A leucine at the very start of a helix is the most distinctive residue of this site on a type II toxin-antitoxin system RelE/ParE family toxin from Methylosinus. The starting minibinder, 84 residues long, lays its second and third helices against this helical face, while a loop reaches toward the target's N-terminal strand.

Target sequence: MRKLVYRLAANRDLKDIADFIGETSGDLDAGLAVADRFRAQCAKLAASPILLGRPREELSPGLRGYLFRDYIIFFRCTDERLEIVNILHSRRDLAATLDSSDGSP

Starting binder: SLEAAARELERLAAILRQRRKERGEEDEYYYNPEENEKIVELNTHLFKAEFYLNRLKKSKGNKKLRKQLRKKMKKQAKKTKKAL

All structures and outcomes here are computed, and no experiment supports the predicted quality of any interface. Each design is made from the running best and compared with it, and its edits are kept only if it ranks better. Edits always refer to the binder.

## Design 1

The pair p.Arg20Tyr/p.Gln68Arg ranks worse than the starting binder. Position 20, in helix 1, loses a faint contact with target Leu8, while position 68, in helix 3, still only grazes target Leu28. Binder Tyr52 and Lys72 lose their polar links to target Asp29, and binder Arg55 its hydrogen bond to the target's Leu28 backbone, which may explain the decline.

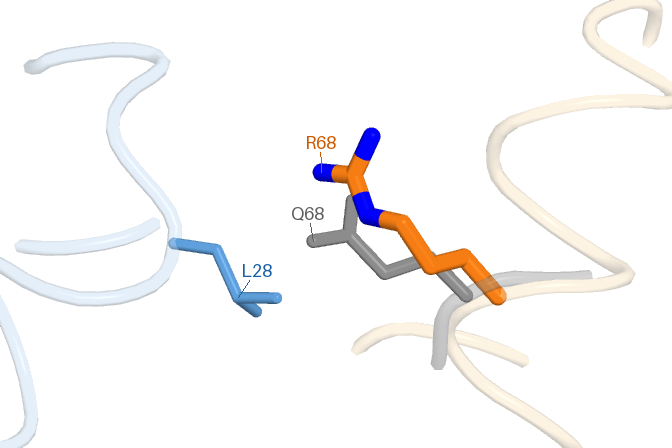
The p.Gln68Arg edit beside target Leu28, with the old side chain in gray, the new one in orange and target residues in blue. Throughout, dashed lines are the polar contacts of just the one model drawn; the discussion ignores those that don't recur across predictions.

## Design 2

With p.Phe51Tyr, the design ranks better and becomes the running best. In helix 2, the phenylalanine lies against target Ala18, Gly31 and Leu32. Tyrosine keeps these contacts, reaches target Gly22 and hydrogen-bonds to the backbone of target Leu28 and Gly31. Small target residues leave room for a flat ring and expose main chain, which probably suits the added hydroxyl.

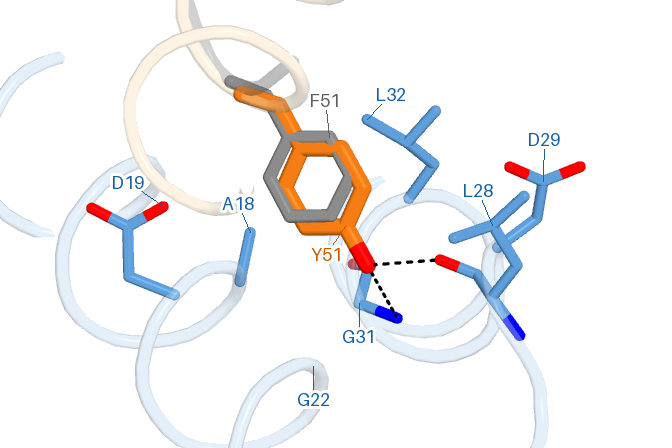
The p.Phe51Tyr edit among target Ala18, Gly22, Leu28, Gly31 and Leu32.

## Design 3

The edit p.Thr44Ile leaves the ranking about the same. Threonine at this helix 2 position has no stable partner, and isoleucine rests against target Arg39, a contact that apparently adds little.

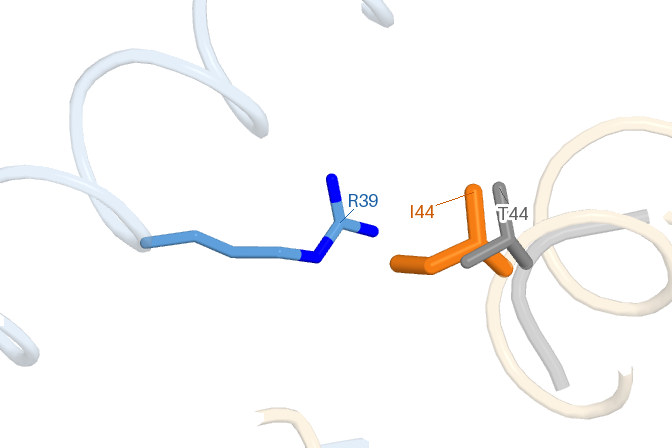
The p.Thr44Ile edit near target Arg39.

## Design 4

Together, p.Glu50Met/p.Tyr51Asp rank far worse, and no reliable bound arrangement is predicted. Methionine cannot form the salt bridge that binder Glu50 makes with target Lys15, and aspartate replaces the neighbouring ring with a short, charged group facing a largely nonpolar patch. Either change could be responsible.

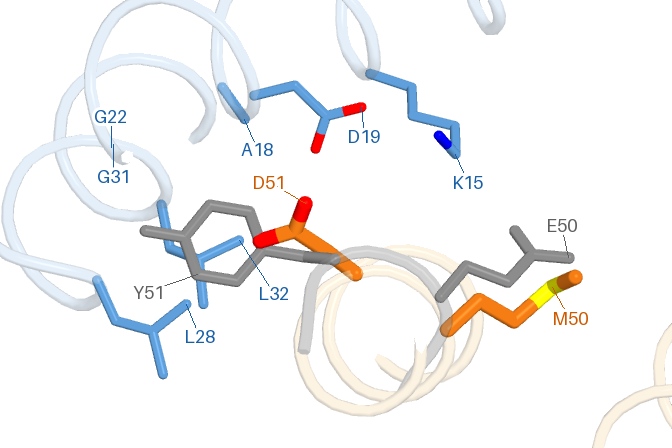
The p.Glu50Met/p.Tyr51Asp edits with target Lys15, Ala18, Gly31 and Leu32.

## Design 5

The ranking is essentially unchanged by p.Tyr29Leu. Like the tyrosine, the leucine in the binder's loop touches target Tyr6. It also forms a main-chain hydrogen bond with that residue and reaches target Leu8 and Asn11, without evident benefit.

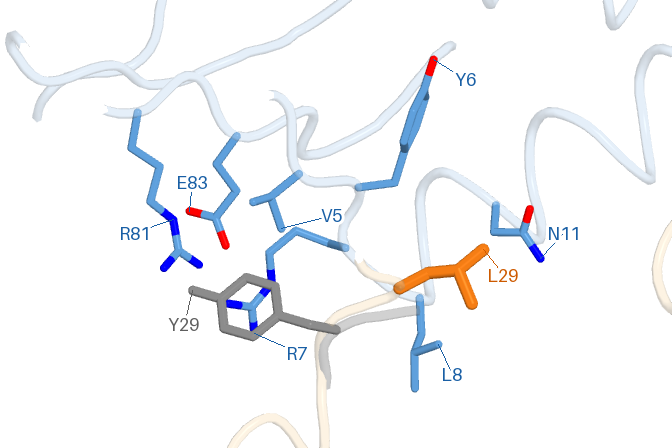
The p.Tyr29Leu edit beside target Tyr6, Leu8 and Asn11.

## Design 6

The design carrying p.Tyr30Met/p.Tyr51Met ranks worse. Loop position 30, without a lasting contact in the running best, gains a main-chain bond to target Tyr6 and touches target Leu8 and Asn11. Binder Met51 stays against target Ala18 and Leu32 but loses both target glycines and the backbone hydrogen bonds. The missing ring and hydroxyl plausibly outweigh the gains in the loop.

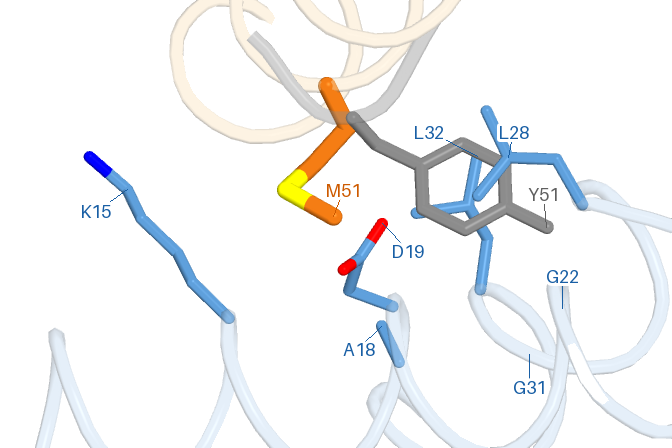
The p.Tyr51Met edit among target Lys15, Ala18, Asp19, Leu28 and Leu32.

## Design 7

On its own, p.Arg55Tyr ranks far worse. The helix 2 arginine hydrogen-bonds to the backbone of target Gly22 and Leu28; tyrosine keeps the first bond but makes only nonpolar contact with Leu28. Binder Tyr51 also loses its hold on target Gly22 and Gly31. These changes seem modest for so large a fall.

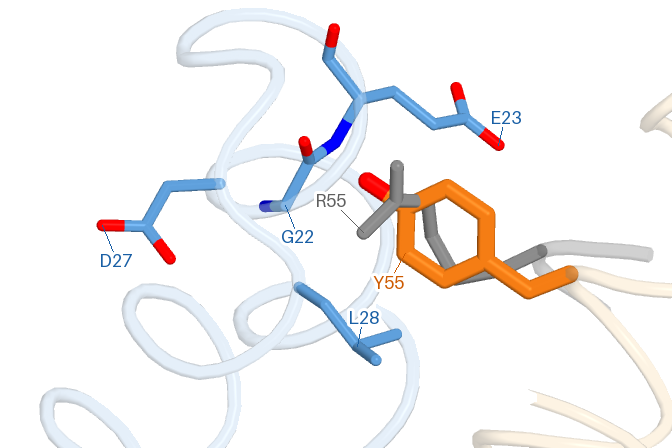
The p.Arg55Tyr edit near target Gly22, Glu23 and Leu28.

## Design 8

Little changes in rank with p.Glu28Tyr/p.Tyr31Phe. Binder Glu28 only brushes target Arg7 and Leu8, whereas tyrosine lies across target Val5, Arg7 and Glu83. Binder Phe31 retains the contact with target Tyr6 and adds target Arg39. Broader contact by the loop brings no net advantage here.

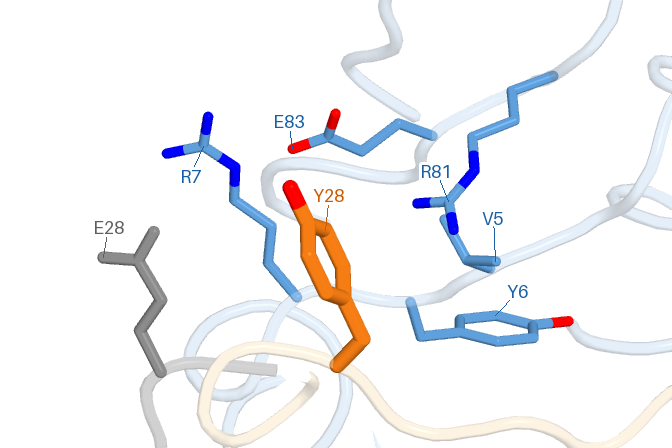
The p.Glu28Tyr edit near target Val5, Arg7 and Glu83, with the old binder overlaid on the new pose.

## Design 9

The combination p.Tyr31His/p.Arg55Tyr ranks level with the running best. The loop histidine leaves target Tyr6 and only skims target Val5. Binder Tyr55 now hydrogen-bonds to the backbone of target Asp19 and Glu23, in place of the arginine's bonds to Gly22 and Leu28. These alternative bonds may explain the contrast with design 7, although binder Tyr51 loses the same contacts in both.

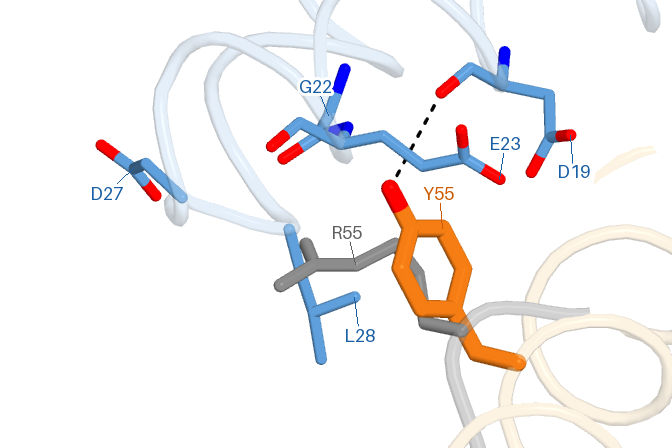
The p.Arg55Tyr edit among target Asp19, Gly22, Glu23 and Leu28.

## Design 10

No real shift in rank follows p.Asn32Asp. The loop asparagine makes glancing contact with target Lys3, and aspartate does likewise with target Lys3 and Leu4. The new negative charge forms no salt bridge with the lysine.

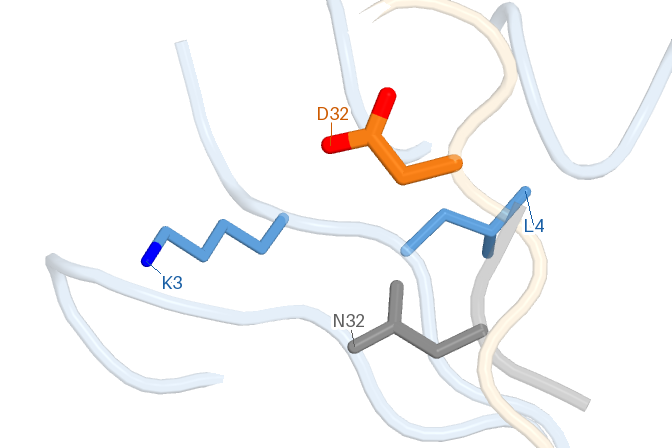
The p.Asn32Asp edit near target Lys3 and Leu4, with the old binder overlaid on the new pose.

## Design 11

The single edit p.Tyr51Ile ranks far worse. Isoleucine touches target Lys15, Leu28 and Leu32 but gives up Ala18, both glycines and the backbone hydrogen bonds. Binder Tyr52 also detaches from target Asp29. Hydrophobicity alone appears insufficient, probably because a short, branched side chain cannot cover the surface that a ring does.

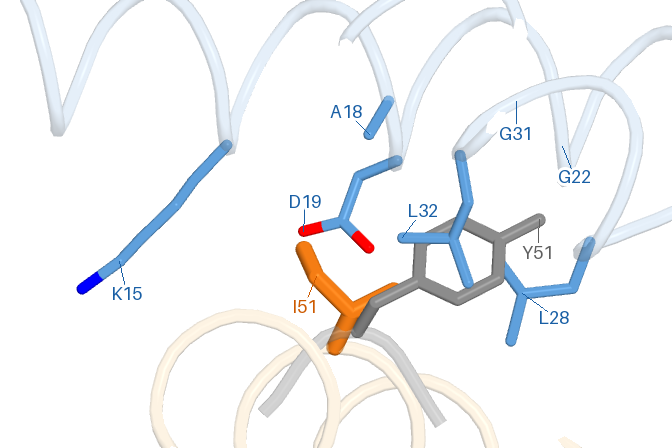
The p.Tyr51Ile edit among target Lys15, Ala18, Leu28, Gly31 and Leu32.

## Design 12

A worse ranking results from p.Asn32Lys/p.Arg55Lys. Binder Lys32 loses the slight contact with target Lys3, whose charge it now shares. Binder Lys55 keeps the hydrogen bond to the backbone of target Gly22 but merely touches target Leu28. Lysine may bridge separate backbone groups less well than arginine, though the two edits cannot be separated.

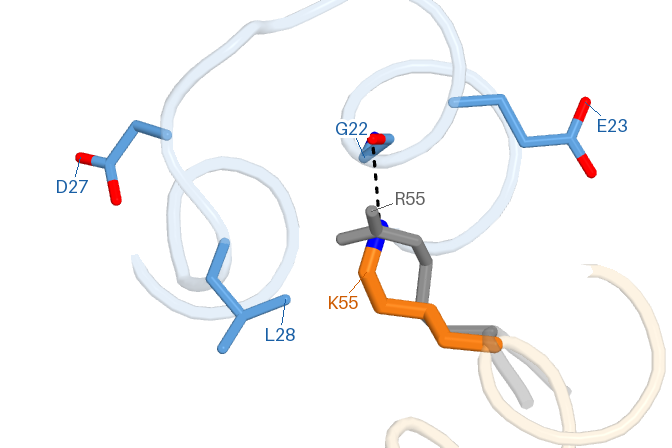
The p.Arg55Lys edit near target Gly22 and Leu28.

## Design 13

With p.Tyr31Asn/p.Lys58Leu, the rank stays about where it is. Binder Asn31 trades ring contact with target Tyr6 for hydrogen bonds to the backbone of target Leu4 and Tyr6. In helix 2, Leu58 still touches target Glu23 but cannot keep the lysine's salt bridge. Gains and losses may cancel, or neither may matter much.

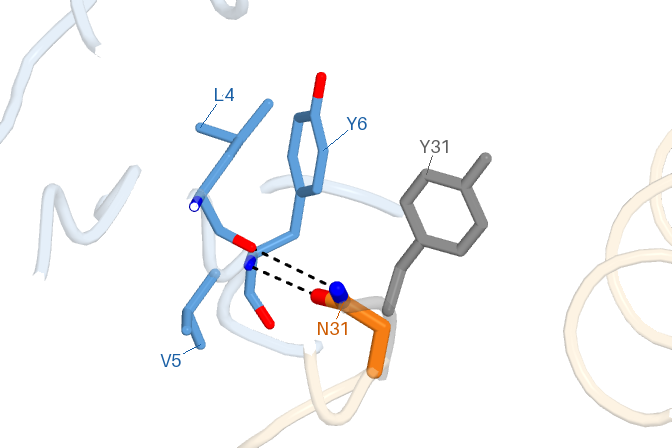
The p.Tyr31Asn edit along target Leu4, Val5 and Tyr6.

## Design 14

The pair p.Tyr29Val/p.His45Gln ranks better, and both edits enter the running best. Binder Val29 exchanges side-chain contact with target Tyr6 for a main-chain hydrogen bond and touches target Asn11. Position 45, in helix 2, has no persistent contact before or after. Binder Tyr51 shifts toward target Asp19 and Leu28, losing its contact with Gly22 and its bond to Gly31. Leucine gives the same main-chain pairing in design 5 without a gain, so that bond alone is an unlikely explanation.

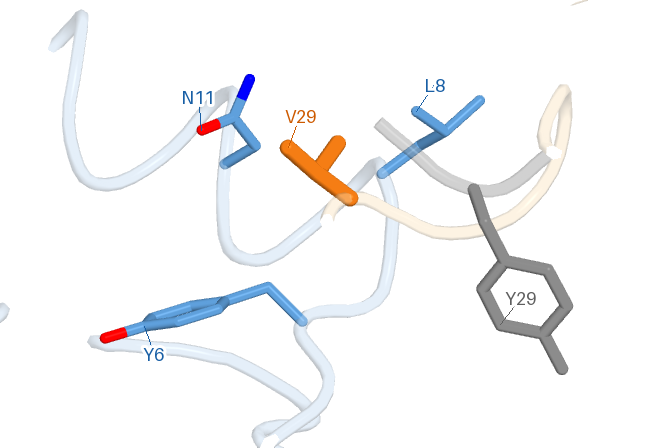
The p.Tyr29Val edit beside target Tyr6, Leu8 and Asn11, with the old binder overlaid on the new pose.

## Design 15

Against the new running best, p.Tyr30Asp/p.Gln68Tyr ranks worse. Binder Tyr30 now rests on target Lys3 and Val5, whereas aspartate scarcely reaches the strand. Binder Tyr68 makes fuller contact with target Leu28 than glutamine does. The lost loop contact may be the cost, but a drawback of the bulkier helix 3 residue cannot be excluded.

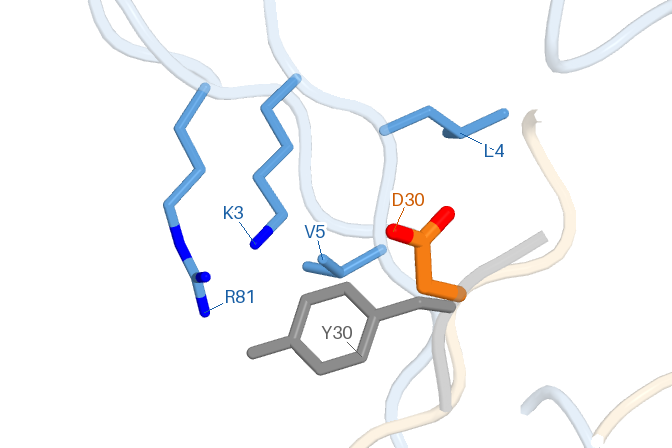
The p.Tyr30Asp edit near target Lys3, Leu4 and Val5.

## Design 16

The edits p.Lys48Glu/p.Leu65Ala make no appreciable difference to the ranking. Position 48, in helix 2, lies against target Leu32 with either charge, presumably through its aliphatic portion. In helix 3, alanine loses the leucine's contact with target Leu28. New polar links, from binder Asn54 to target Asp19 and binder Arg55 to target Glu23, may compensate.

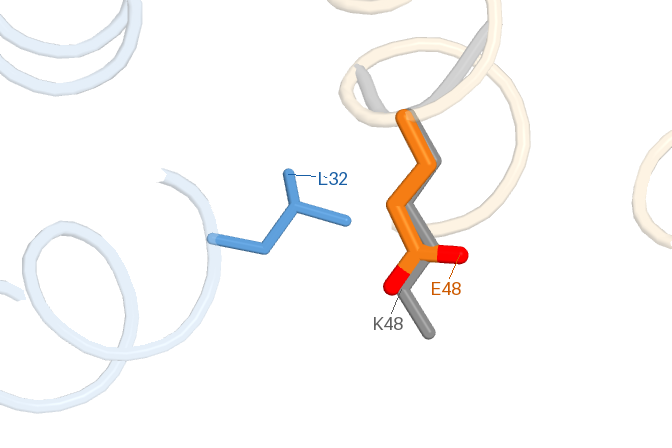
The p.Lys48Glu edit beside target Leu32.

## Design 17

The design with p.Tyr31Arg/p.Tyr51Glu ranks far worse and yields no trustworthy model of the complex. It removes the loop ring that contacts target Tyr6, Asn11 and Arg39, along with the helix 2 ring over target Ala18, Gly31 and Leu32. As in design 4, an acid facing this nonpolar patch, close to target Asp19, is a likely cause, though neither design tests it alone.

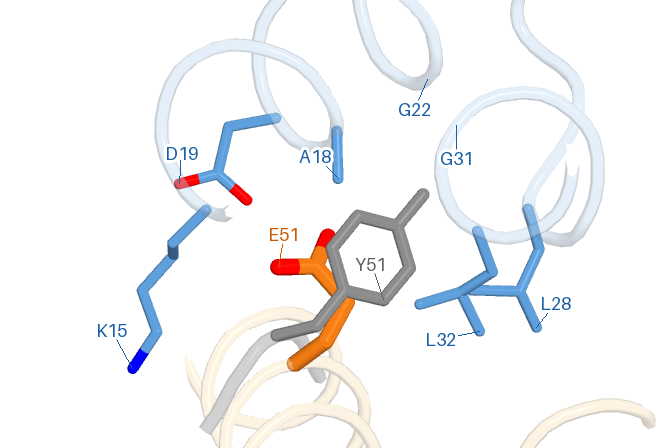
The p.Tyr51Glu edit among target Ala18, Asp19, Leu28, Gly31 and Leu32.

## Design 18

Combining p.Val29Tyr/p.Thr44Ile gives a design that ranks better and takes over as the running best. The restored binder Tyr29 keeps valine's main-chain bond to target Tyr6 and contact with target Asn11, and extends to target Leu8. Position 44 has no regular partner as either residue. Binder Glu35 gains a hydrogen bond to the backbone of target Leu4, while binder Asp27 loses one to target Leu8. A closer fit of the loop may contribute, but neither edit is isolated in this background.

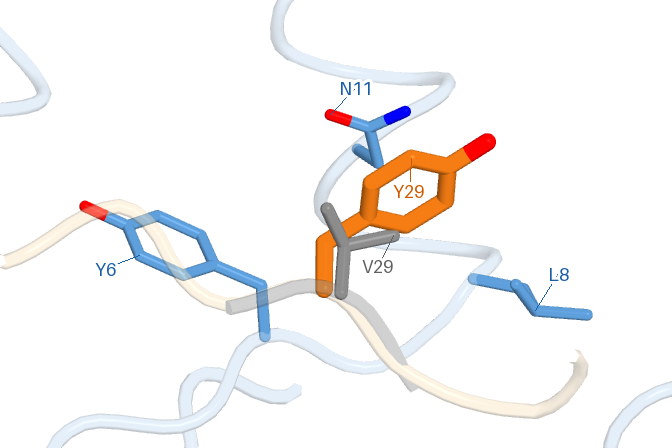
The p.Val29Tyr edit beside target Tyr6, Leu8 and Asn11.

## Design 19

The ranking holds roughly steady with p.Glu28Tyr/p.Tyr30Glu. Binder position 28 keeps its contact with target Val5 but loses a salt bridge to target Arg81. Position 30 exchanges ring contact with target Lys3 and Val5 for a salt bridge to Lys3, so one ion pair effectively replaces another.

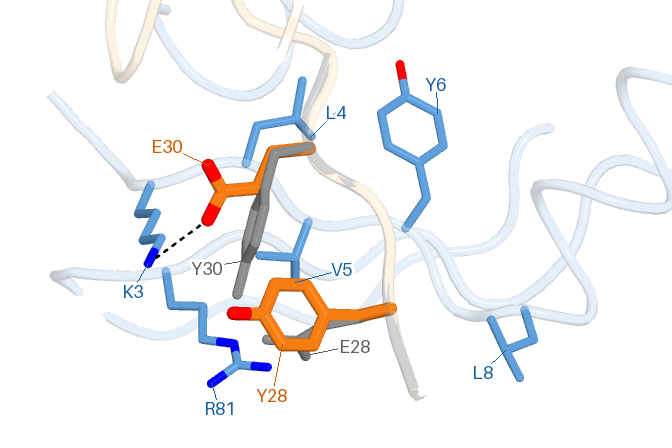
The p.Glu28Tyr/p.Tyr30Glu edits near target Lys3, Val5 and Arg81.

## The final design

Design 18 is the overall best. It ranks far better than the start, with a confidently predicted interface. Its net edits are p.Thr44Ile/p.His45Gln/p.Phe51Tyr, and only the last makes steady contact with the target.

Final binder: SLEAAARELERLAAILRQRRKERGEEDEYYYNPEENEKIVELNIQLFKAEYYLNRLKKSKGNKKLRKQLRKKMKKQAKKTKKAL

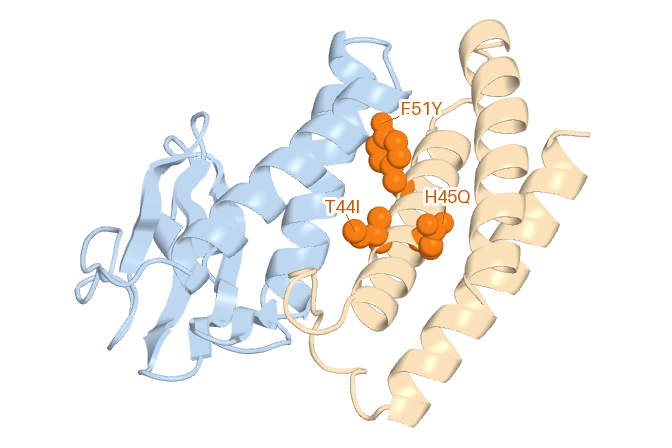
The final complex, with the target in pale blue, the binder in pale orange and side chains that differ from the start as orange spheres.

The predictions favor a binder that covers the target's nonpolar helical face with aromatic rings. The clearest preference is for tyrosine at binder position 51, lying over target Ala18, Gly31 and Leu32 and hydrogen-bonding to the Leu28 backbone. Isoleucine there ranks far worse, and designs containing methionine or an acid there also fall. Binder Phe47 and Tyr52 flank it on target Leu32, and binder Leu69 covers target Leu28, although these three are never varied.

Around this patch, the models favor long polar side chains. Arginine is the safest choice at binder position 55, where it pairs with target Asp19 and the Gly22 backbone; tyrosine is tolerated in only one of two settings. Binder Glu50, Lys58 and Lys72 form salt bridges with target Lys15, Asp19 and Asp29, respectively, though their individual worth is not established.

Along the target's strand, the best model has binder Tyr29 paired with the Tyr6 main chain and binder Tyr30 and Tyr31 lying on neighbouring side chains. This loop accepts varied chemistry, and extra contacts there often leave the ranking unchanged. Above all, the predictions argue against giving up the ring at position 51 or placing a charge against the nonpolar surface it covers.